# Minibinder design against a DUF86 domain-containing protein

Target sequence: MVDKELLSRKISQLREYLVALQNADDITWNKYEEDYRTRAFVERYLQLCIEKVIDIGNHFISFHRWREPDGYRDLFHVLHENGIIPEEHLKTFQNMVSFRNLLVHRYEKTDNEVIFDIFKRRLSDFDLFIILVTEWIKIRGNTRA

Starting binder sequence: NDEAEEEVRRELNVVKQTFAAILYLFGGDDDDDEDFDFDDDEYDNLTPEQWLELVDKYEAARGDDDDEGMRYLISVLRRRLRAILAQAASQ

Predicted starting complex, target first:
Amino acid sequence: MVDKELLSRKISQLREYLVALQNADDITWNKYEEDYRTRAFVERYLQLCIEKVIDIGNHFISFHRWREPDGYRDLFHVLHENGIIPEEHLKTFQNMVSFRNLLVHRYEKTDNEVIFDIFKRRLSDFDLFIILVTEWIKIRGNTRA
Amino acid sequence: NDEAEEEVRRELNVVKQTFAAILYLFGGDDDDDEDFDFDDDEYDNLTPEQWLELVDKYEAARGDDDDEGMRYLISVLRRRLRAILAQAASQ
């Protein structure tokens, strides 16, 4: 069983970042393209969301003493091996963390369009991760008695 | 020369990172194929010609997916790759 207070705080942090992005759904491509403050907000909060997903995953691995991952993509293999991430969603989270490199090592022009499209179309993946984690905790709690 | 080779490497790194983001944006949300698994080491060693082949393979695998955003982003990758090839041919 993970430390419920620490895990709850990490999930709340992820949800806080996610809600900030979801509440900004009125950002248009024209605004994103023209306004560097809007780009900074979207890109920073996407990075924060992804890093919190990684942080939560590492918390599970450390607490349960599961296999140490070889990099961020392998982190999700470890979560899959232990029943947190179902097979049909494994590639989604592996690709999400590969996308993180674009946010950290920004290159100029091409990245704006793909980042904006991820902001508009893939925020539900963070909701999915929260659901998967919380359901795993509930199942373990119910079966440990 | 060394400066030209470093510029090609930087431009291919932009291609690599954009492709990884495209894979996230359009992939991985169902039981789809594994043909386009991202492997940093293999993708670091691709030539511009090999990158164009990979992008063509990816677009063909998506078939008649009429996602305008995907077609646009693929066209951006192709434009960048063709510019790299044109620069190399002029040397």
């Amino acid at each position: 069983m993970v430390d419920k207070e620490l895990l709850s705080r990490k999930i709340s942090q992820l949800r806080e970042y996610l809600v900030a992005l979801q509440n900004a759904d009125d950002i248009t491509w024209n605004k994103y393209e023209e306004d560097y403050r809007t780009r900074a907000f979207v890109e920073r909060y996407l990075q924060l969301c992804i890093e919190k997903v990684i942080d939560i995953g590492n918390h599970f691995i450390s607490f349960h003493r599961w296999r140490e991952p070889d990099g961020y993509r392998d982190l999700f293999h470890v979560l899959h091996e232990n029943g947190i991430i179902p097979e049909e969603h494994l590639k989604t989270f592996q690709n999400m963390v590969s996308f993180r490199n674009l946010l950290v090592h920004r290159y100029e022009k091409t990245d704006n369009e793909v980042i904006f499209d991820i902001f508009k179309r893939r925020l539900s993946d963070f909701d999915l991760f929260i659901i998967l984690v919380t359901e795993w905790i509930k199942i373990r709690g119910n079966t440990r008695a | 020369n060394d400066e030209a080779e470093e510029e090609v490497r930087r431009e291919l790194n932009v291609v690599k990172q954009t492709f990884a983001a495209i894979l996230y944006l359009f992939g991985g949300d169902d039981d789809d194929d594994e043909d386009f698994d991202f492997d940093d080491d293999e993708y670091d060693n691709l030539t511009p010609e090999q990158w164009l082949e990979l992008v063509d393979k990816y677009e063909a695998a998506r078939g008649d997916d009429d996602d305008e955003g995907m077609r646009y982003l693929i066209s951006v990758l192709r434009r960048r790759l063709r510019a790299i090839l044109a620069q190399a041919a002029s040397q």

All structures and binding outcomes here were computed, and none was checked by experiment.

## The middle of helix 1

Trial 1 put arginine in place of Gln17 and threonine in place of Ile22 in the starting binder, the initial reference. In this model, the pair appeared to weaken binding. Arg17 kept glutamine's contacts with the target's Leu102 and Tyr107 and added His105, while Thr22 gave up a faint touch on target Val114. Binder Asn13 lost its hydrogen bond to target Tyr107, and binder Val76 left target Thr110. These losses may have outweighed the longer side chain's reach.

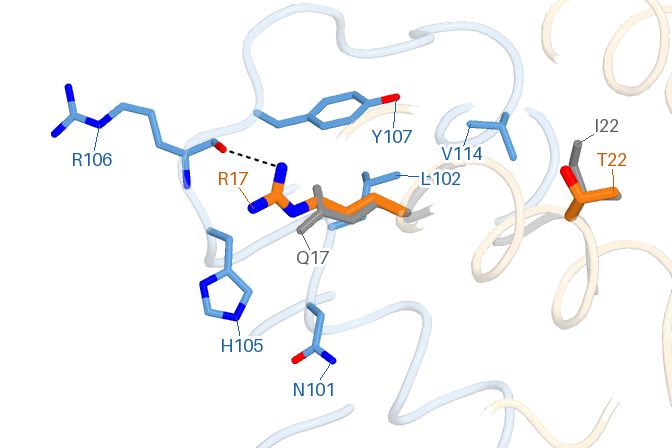
Arginine in place of Gln17 and threonine in place of Ile22 near target Leu102, His105, Tyr107 and Val114, with old side chains gray, new ones orange and target residues blue. Only one of the repeated predictions is pictured each time, with dashes for its possible hydrogen bonds; a bond that most other predictions lack is treated as absent in the text.

Trial 2 used glutamine in place of Ala20 and glycine in place of Ala21. The variant was expected to bind more tightly and became the reference. Gln20 rested against the target's Ser98, which alanine had only grazed. Ala21 had sat against target Phe99 and Val114, whereas glycine lightly touched those along with Leu102 and Ile118. Removing the methyl may have let the helix settle differently on this hydrophobic patch, though neither mutation was tested alone. The gain came despite lost contacts with target Tyr107 and Glu113.

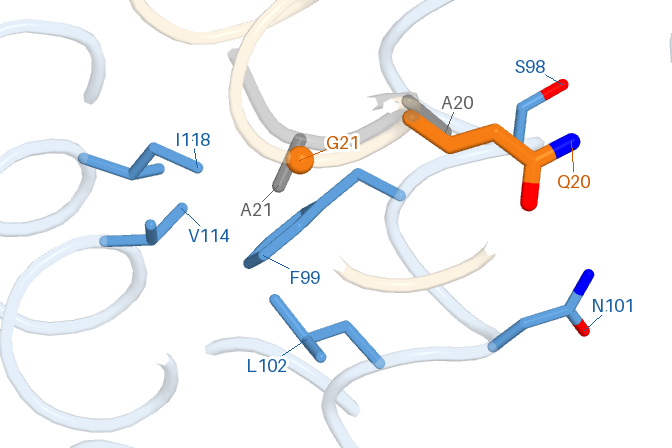
Glutamine in place of Ala20 and glycine in place of Ala21, beside target Ser98, Phe99, Leu102, Val114 and Ile118.

## Helix 1 and the acidic loop

Trial 3 combined threonine in place of Tyr24, alanine in place of Asp29 and tyrosine in place of Glu34. Calculations indicated that they strongly disfavored complex formation, and no reliable binding mode emerged. Tyr24 had lain among the target's Asn95, Met96, Phe99, Ile118 and Arg122 and hydrogen-bonded to Asp125. Threonine is too short to span that pocket, making it the likeliest cause. However, Asp29 had also hydrogen-bonded to target Thr92, and Glu34 had brushed target Lys91.

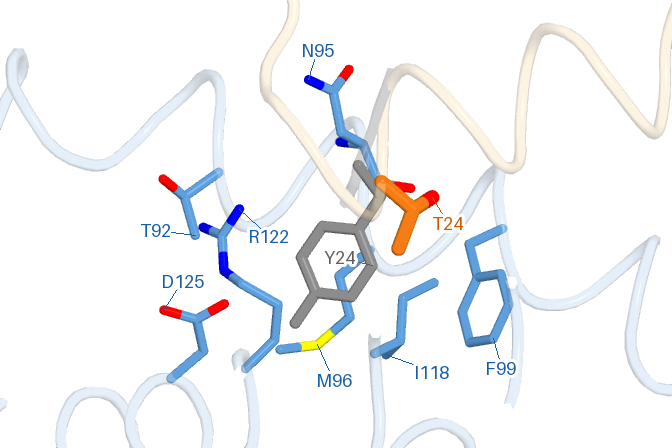
Threonine in place of Tyr24, overlaid on the earlier pose with target Asn95, Met96, Phe99, Ile118, Arg122 and Asp125.

Trial 4 had valine in place of Thr18, glutamate in place of Phe26 and threonine in place of Asp33. Predicted binding was far worse than the reference's, with no trustworthy placement of the binder. Valine lacks the hydroxyl that Thr18 had offered the target's Asp111. Phe26 had only skimmed target Arg121 and Arg122, and Asp33 target Lys91, so the old contacts hardly explained a drop this large.

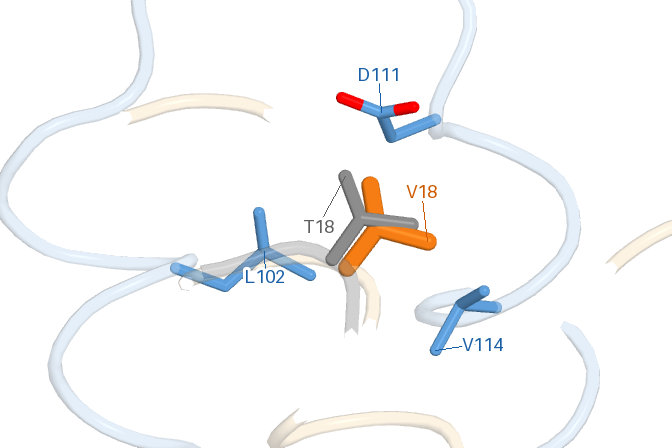
Valine in place of Thr18, near target Leu102, Asp111 and Val114.

For the trial 5 binder, carrying glutamate in place of Asp31, predicted association was about on par with the reference, which was retained. Asp31 had sat near the like-charged Glu87 of the target, and Glu31 made no lasting contact. That repulsion apparently mattered little.

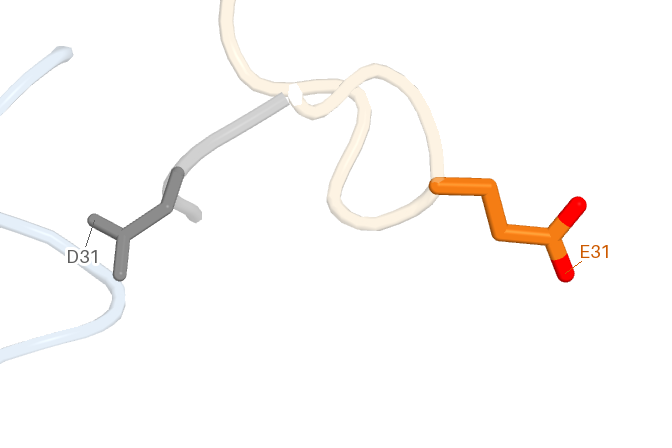
Glutamate in place of Asp31, with the old binder overlaid on the new pose and no target residue near enough to draw.

Trial 6 introduced glutamate in place of Asp29, proline in place of Asp30 and isoleucine in place of Tyr72. Scoring suggested poorer binding. Glu29 traded the hydrogen bond to the target's Thr92 for a glancing contact with Lys91, and Pro30, like aspartate, just reached target Glu88. Ile72 lost tyrosine's light contacts with target Thr110 and Glu113. Binder Arg80 gained a hydrogen bond to target Thr110, but binder Gly27 lost its backbone bond to target Arg122, hinting that the loop had shifted.

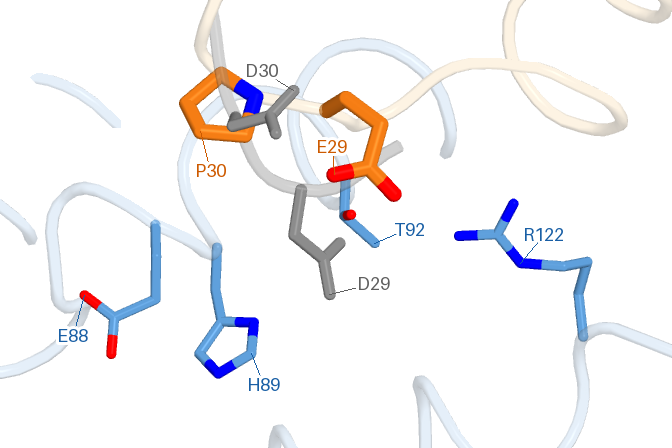
Glutamate in place of Asp29 and proline in place of Asp30, near target Glu88, His89, Thr92 and Arg122.

Trial 7 placed tryptophan in place of both Leu25 and Asp33, and phenylalanine in place of Asp37. The modelled binder appeared far worse at binding and could not be positioned with confidence. Leu25 had nestled against the target's Asp117, Ile118 and Arg121, where tryptophan may have been too bulky. Asp33 and Asp37 had both been near target Lys91, and Asp37 had formed a salt bridge with target Arg73, which phenylalanine cannot do.

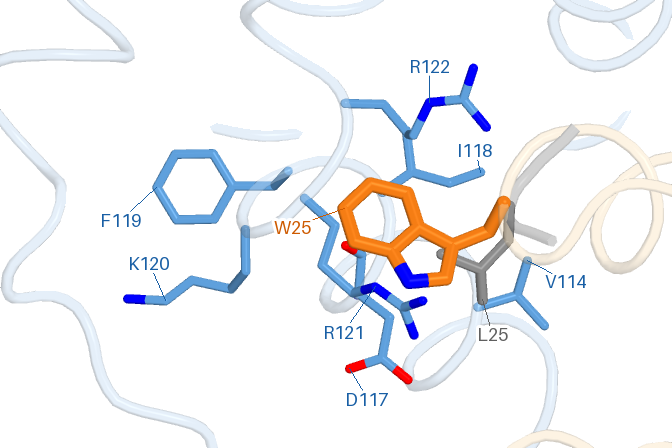
Tryptophan in place of Leu25, overlaid on the earlier pose with target Val114, Asp117, Ile118, Arg121 and Arg122.

Trial 8, with isoleucine in place of Leu25 alone, was expected to bind far less tightly than the reference. Ile25 kept the backbone hydrogen bond to the target's Arg122 and still met Asp117 and Ile118. It touched target Val114 instead of Arg121, which binder Phe26 now contacted. Since the two side chains are equally large and similarly hydrophobic, shape probably mattered: isoleucine branches next to the backbone and may fit this site poorly.

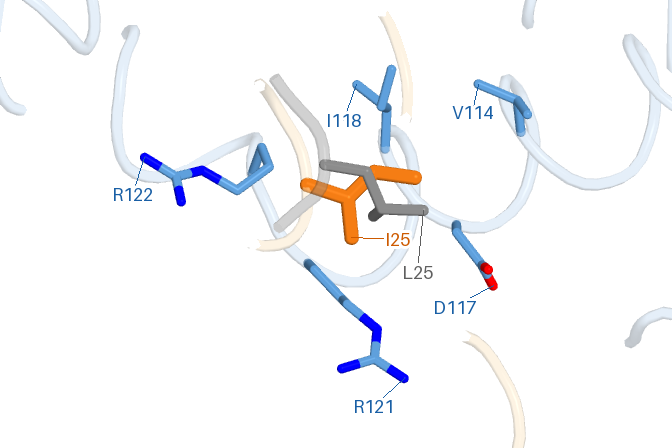
Isoleucine in place of Leu25, among target Val114, Asp117, Ile118, Arg121 and Arg122.

## Helix 3 and other contacts around the interface

Trial 9 brought glutamate in place of Asp30, phenylalanine in place of Tyr72 and leucine in place of Val76. Calculations indicated that these disfavored complex formation. Phe72 leaned on the target's Glu113 more firmly than tyrosine had, and Glu30 lost a marginal contact with target Glu88. Leu76 gave up valine's seat on target Thr110 and only grazed Glu113, plausibly the more costly change.

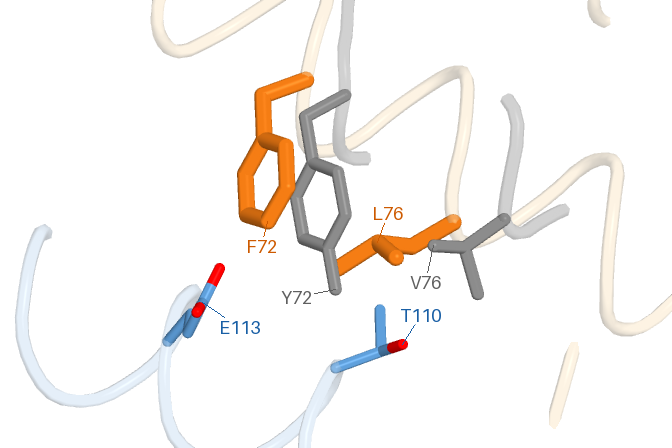
Leucine in place of Val76 and phenylalanine in place of Tyr72, beside target Thr110 and Glu113.

Trial 10 used lysine in place of Arg9, alanine in place of Lys16 and glycine in place of Asp29. Computed binding was worse than the reference's. Positions 9 and 16 had no regular contact with the target before or after. Gly29 lost the hydrogen bond to target Thr92 and, as in trial 6, the backbone bond from binder Gly27 to target Arg122 went too. Asp29 may have helped hold this stretch of loop.

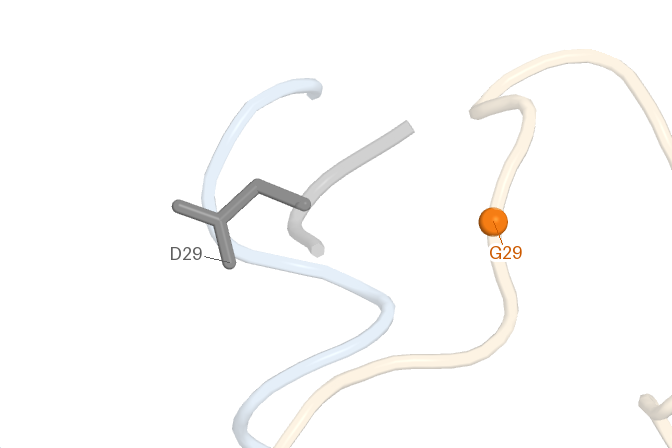
Glycine in place of Asp29, with the old binder overlaid on the new pose and no target residue in drawing range.

For the trial 11 binder, with tyrosine in place of its Leu73, association was predicted to be favored, and it became the reference. Leucine had contacted only the target's Val114. Tyrosine lay across target Thr110, Glu113 and Val114 and hydrogen-bonded to Asp117 and the backbone of Glu113. Binder Tyr72 also regained a hydrogen bond to target Glu113. A ring tipped with a hydroxyl seemed well suited to a hydrophobic spot bordered by acids.

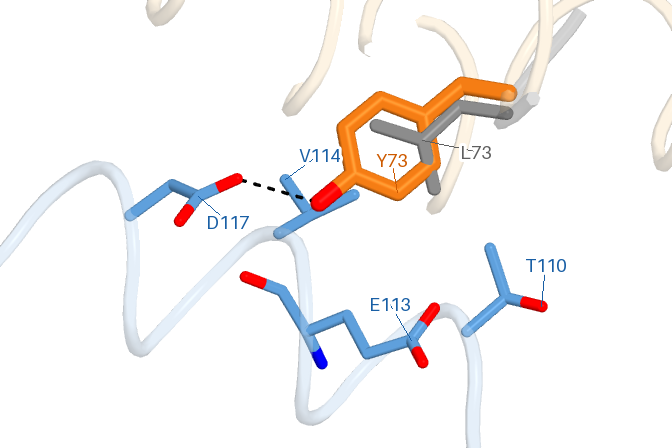
Tyrosine in place of Leu73, with target Thr110, Glu113, Val114 and Asp117.

Trial 12 had alanine in place of Gln17 and isoleucine in place of both Leu54 and Ala61. Scoring suggested better binding, and all three were carried into the new reference. Ala17 kept glutamine's contacts with the target's Asn101 and Leu102 but no longer reached His105. Positions 54 and 61, on helix 2, stayed clear of the target. In the binder's loop, Asp35 gained a salt bridge to target Arg73 and Asp39 a hydrogen bond to target Ser98. A smaller residue 17 may have allowed a closer fit, but its share was not isolated.

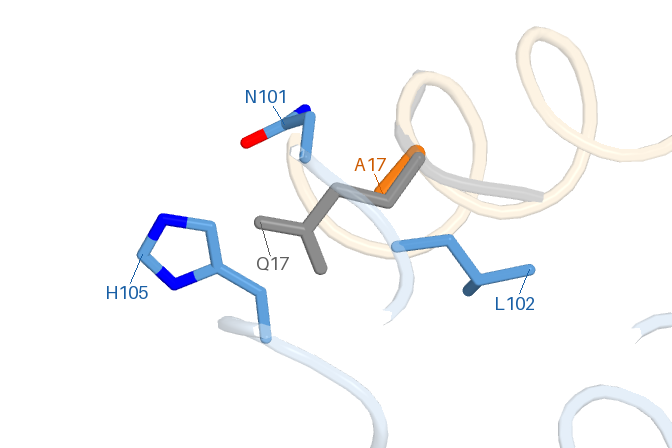
Alanine in place of Gln17, near target Asn101, Leu102 and His105.

Trial 13 put asparagine in place of Asp39 and leucine in place of Arg80. In this model, the binder appeared to bind less well. Asn39 lost the hydrogen bond to the target's Ser98, only brushing it and Arg73. Arg80 had rested on target Glu108 and formed a salt bridge with Asp111, and leucine did neither. Binder Tyr73 also slipped off target Thr110. Removing two useful charges probably cost more than was gained from a restored bond between binder Asp29 and target Thr92.

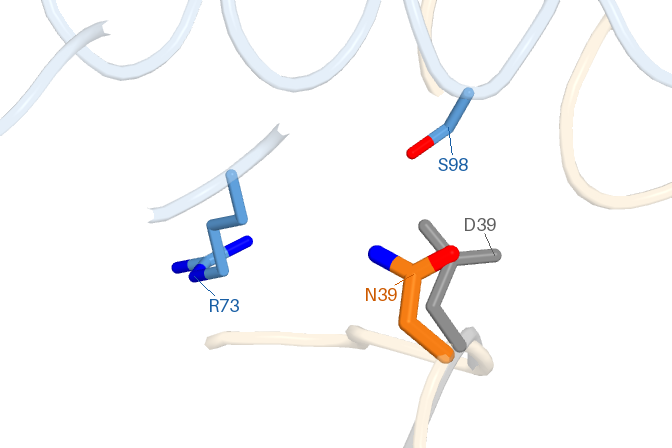
Asparagine in place of Asp39, next to target Arg73 and Ser98.

## The helix 1 face and its surroundings

Trial 14, with tryptophan in place of Tyr24, was expected to bind less tightly than the reference. Trp24 occupied the same pocket, kept the hydrogen bonds to the target's Arg122 and Asp125, and additionally reached Ile50 and Phe126. However, binder Gln20 came away from target Ser98, and binder Asp35 lost its salt bridge to target Arg73. The larger ring may have fitted only by displacing other parts of the interface.

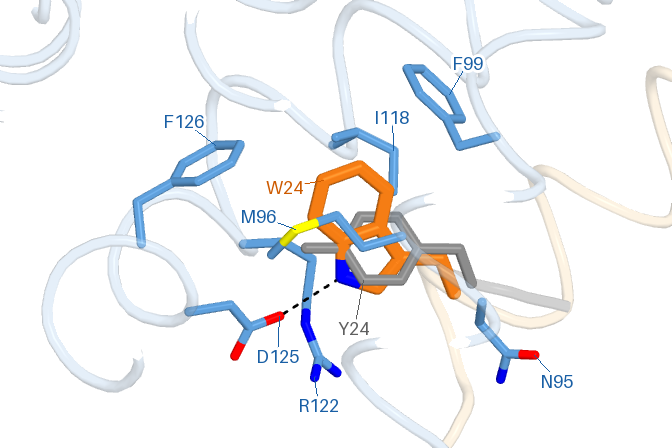
Tryptophan in place of Tyr24, among target Asn95, Met96, Phe99, Ile118, Arg122, Asp125 and Phe126.

Trial 15 paired glutamate in place of Tyr24 with glutamate in place of Asp31. Calculations indicated that complex formation was strongly disfavored, and they gave no dependable pose. Asp31 was not contacting the target, and its mutation had been about neutral in trial 5, which pointed to position 24. Glutamate there would put a negative charge in a largely hydrophobic pocket, close to target Asp125.

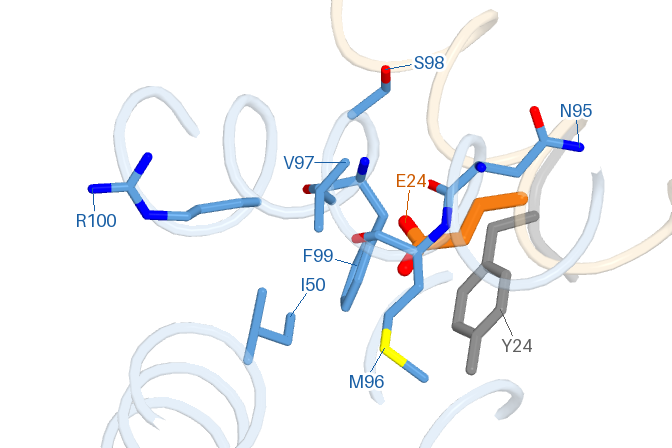
Glutamate in place of Tyr24, overlaid on the earlier pose with target Ile50, Asn95, Met96 and Phe99.

Trial 16 combined isoleucine in place of Ala17, glutamine in place of Asp35 and tryptophan in place of Tyr73. Predicted binding was worse than the reference's. Ile17 kept the target's Leu102 but exchanged Asn101 for His105 and Tyr107. Gln35 lost the salt bridges to target Arg73 and Lys91. Trp73 still covered target Glu113 and Val114 but made none of tyrosine's hydrogen bonds, and both it and binder Val76 left target Thr110. The missing polar contacts were a likely cause, even though binder Asp29 regained its bond to target Thr92.

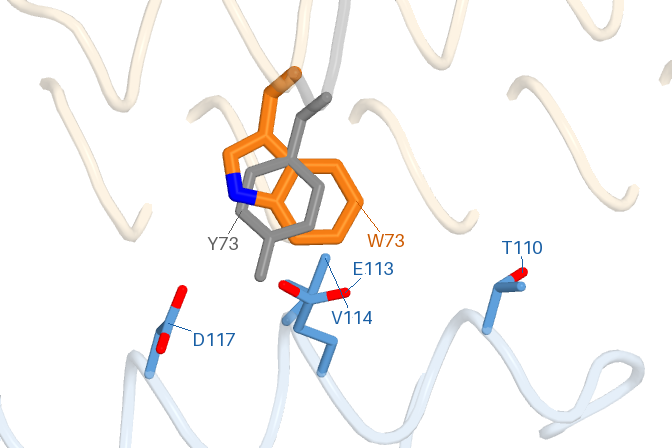
Tryptophan in place of Tyr73, with target Thr110, Glu113, Val114 and Asp117.

For the trial 17 binder, with aspartate in place of Asn13, isoleucine in place of Thr18 and glutamate in place of Ala60, predicted association was disfavored. Asp13 newly grazed the target's Tyr107, and position 60 remained out of contact. Ile18 touched target Thr110 but gave up the hydrogen bond to Asp111. Together with trial 4, this suggested that the hydroxyl was useful. The binder's loop also lost contacts with target Arg73 and Ser98, although its Asp37 gained a salt bridge to target Lys91.

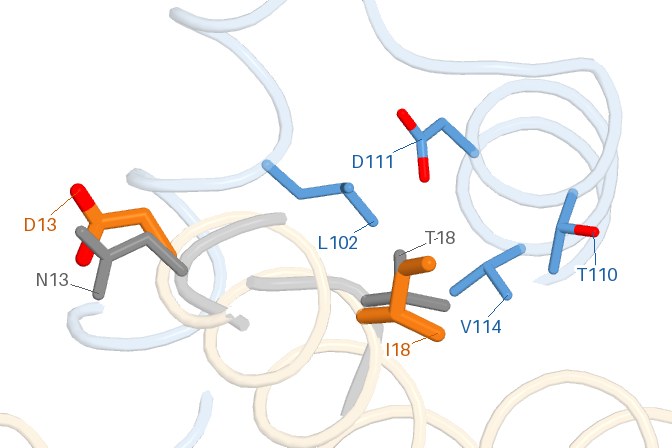
Isoleucine in place of Thr18 and aspartate in place of Asn13, with target Leu102, Thr110, Asp111 and Val114.

Trial 18 used serine in place of Gln20 and lysine in place of Leu25. Scoring suggested much poorer binding. Ser20 still touched the target's Ser98 but lacked glutamine's hydrogen bond to Asn101. Lys25 formed a salt bridge with target Asp117 and reached Val114, yet lost Arg121 and the backbone bond to Arg122. In the binder's loop, new contacts from Phe36 and Phe38 replaced the salt bridges to target Arg73. Like Ile25, lysine had left target Arg121, which may have been part of the cost.

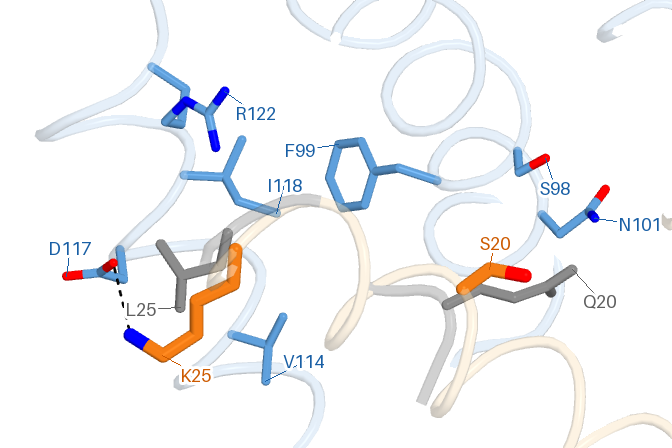
Lysine in place of Leu25 and serine in place of Gln20, near target Ser98, Asn101, Val114, Asp117, Ile118 and Arg122.

Trial 19 had phenylalanine in place of Val14 and histidine in place of Tyr24. The model left this binder far worse at binding, with no credible arrangement on the target. Val14 had rested on the target's Tyr107, where a ring may have been crowded. Histidine is shorter and more polar than tyrosine and probably could not both fill the pocket and reach target Asp125. The two effects were not separated.

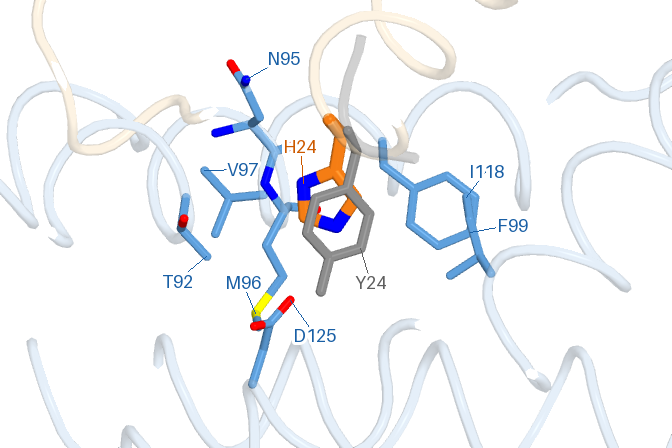
Histidine in place of Tyr24, overlaid on the earlier pose with target Asn95, Met96, Phe99, Ile118 and Asp125.

## The whole interface

The best design was the trial 12 binder, which carried Ala17, Gln20, Gly21, Ile54, Ile61 and Tyr73. It was predicted to bind far better than the start, through a confidently modelled interface.

Final binder sequence: NDEAEEEVRRELNVVKATFQGILYLFGGDDDDDEDFDFDDDEYDNLTPEQWLEIVDKYEAIRGDDDDEGMRYYISVLRRRLRAILAQAASQ

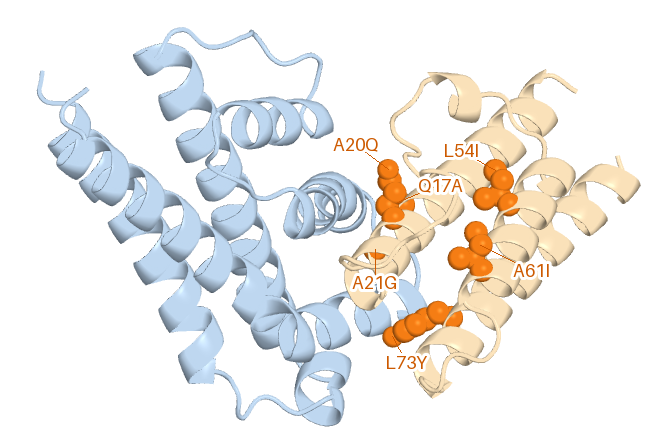
The whole final complex, with the target pale blue, the binder pale orange and side chains that differ from the start as orange spheres.

The predictions favored an interface centered on binder Tyr24 and Leu25. Position 24 wanted a ring against the target's Met96, Phe99 and Ile118 and a hydrogen bond to Asp125, while position 25 wanted leucine's shape against target Asp117, Ile118 and Arg121. Earlier on helix 1, the favored combination was small residues at 17 and 21, a hydroxyl at 18 for target Asp111, and glutamine at 20 for target Ser98 and Asn101.

On helix 3, the predictions favored tyrosine at 73, bonding to the target's Asp117 and backbone. Its neighbors were best left as Tyr72 against target Glu113, Val76 on target Thr110 and Arg80 paired with target Asp111. In the loop, aspartates at 35 and 37 suited the basic patch of target Arg73 and Lys91, and Asp39 suited target Ser98. Evidence for all of these except Tyr73 came from combined mutations.

The changes to avoid, by these predictions, were replacing Tyr24 or Leu25, even with close relatives, and trading hydrogen-bonding or charged contacts for hydrophobic bulk. Touching more of the target was not enough when contacts elsewhere were lost.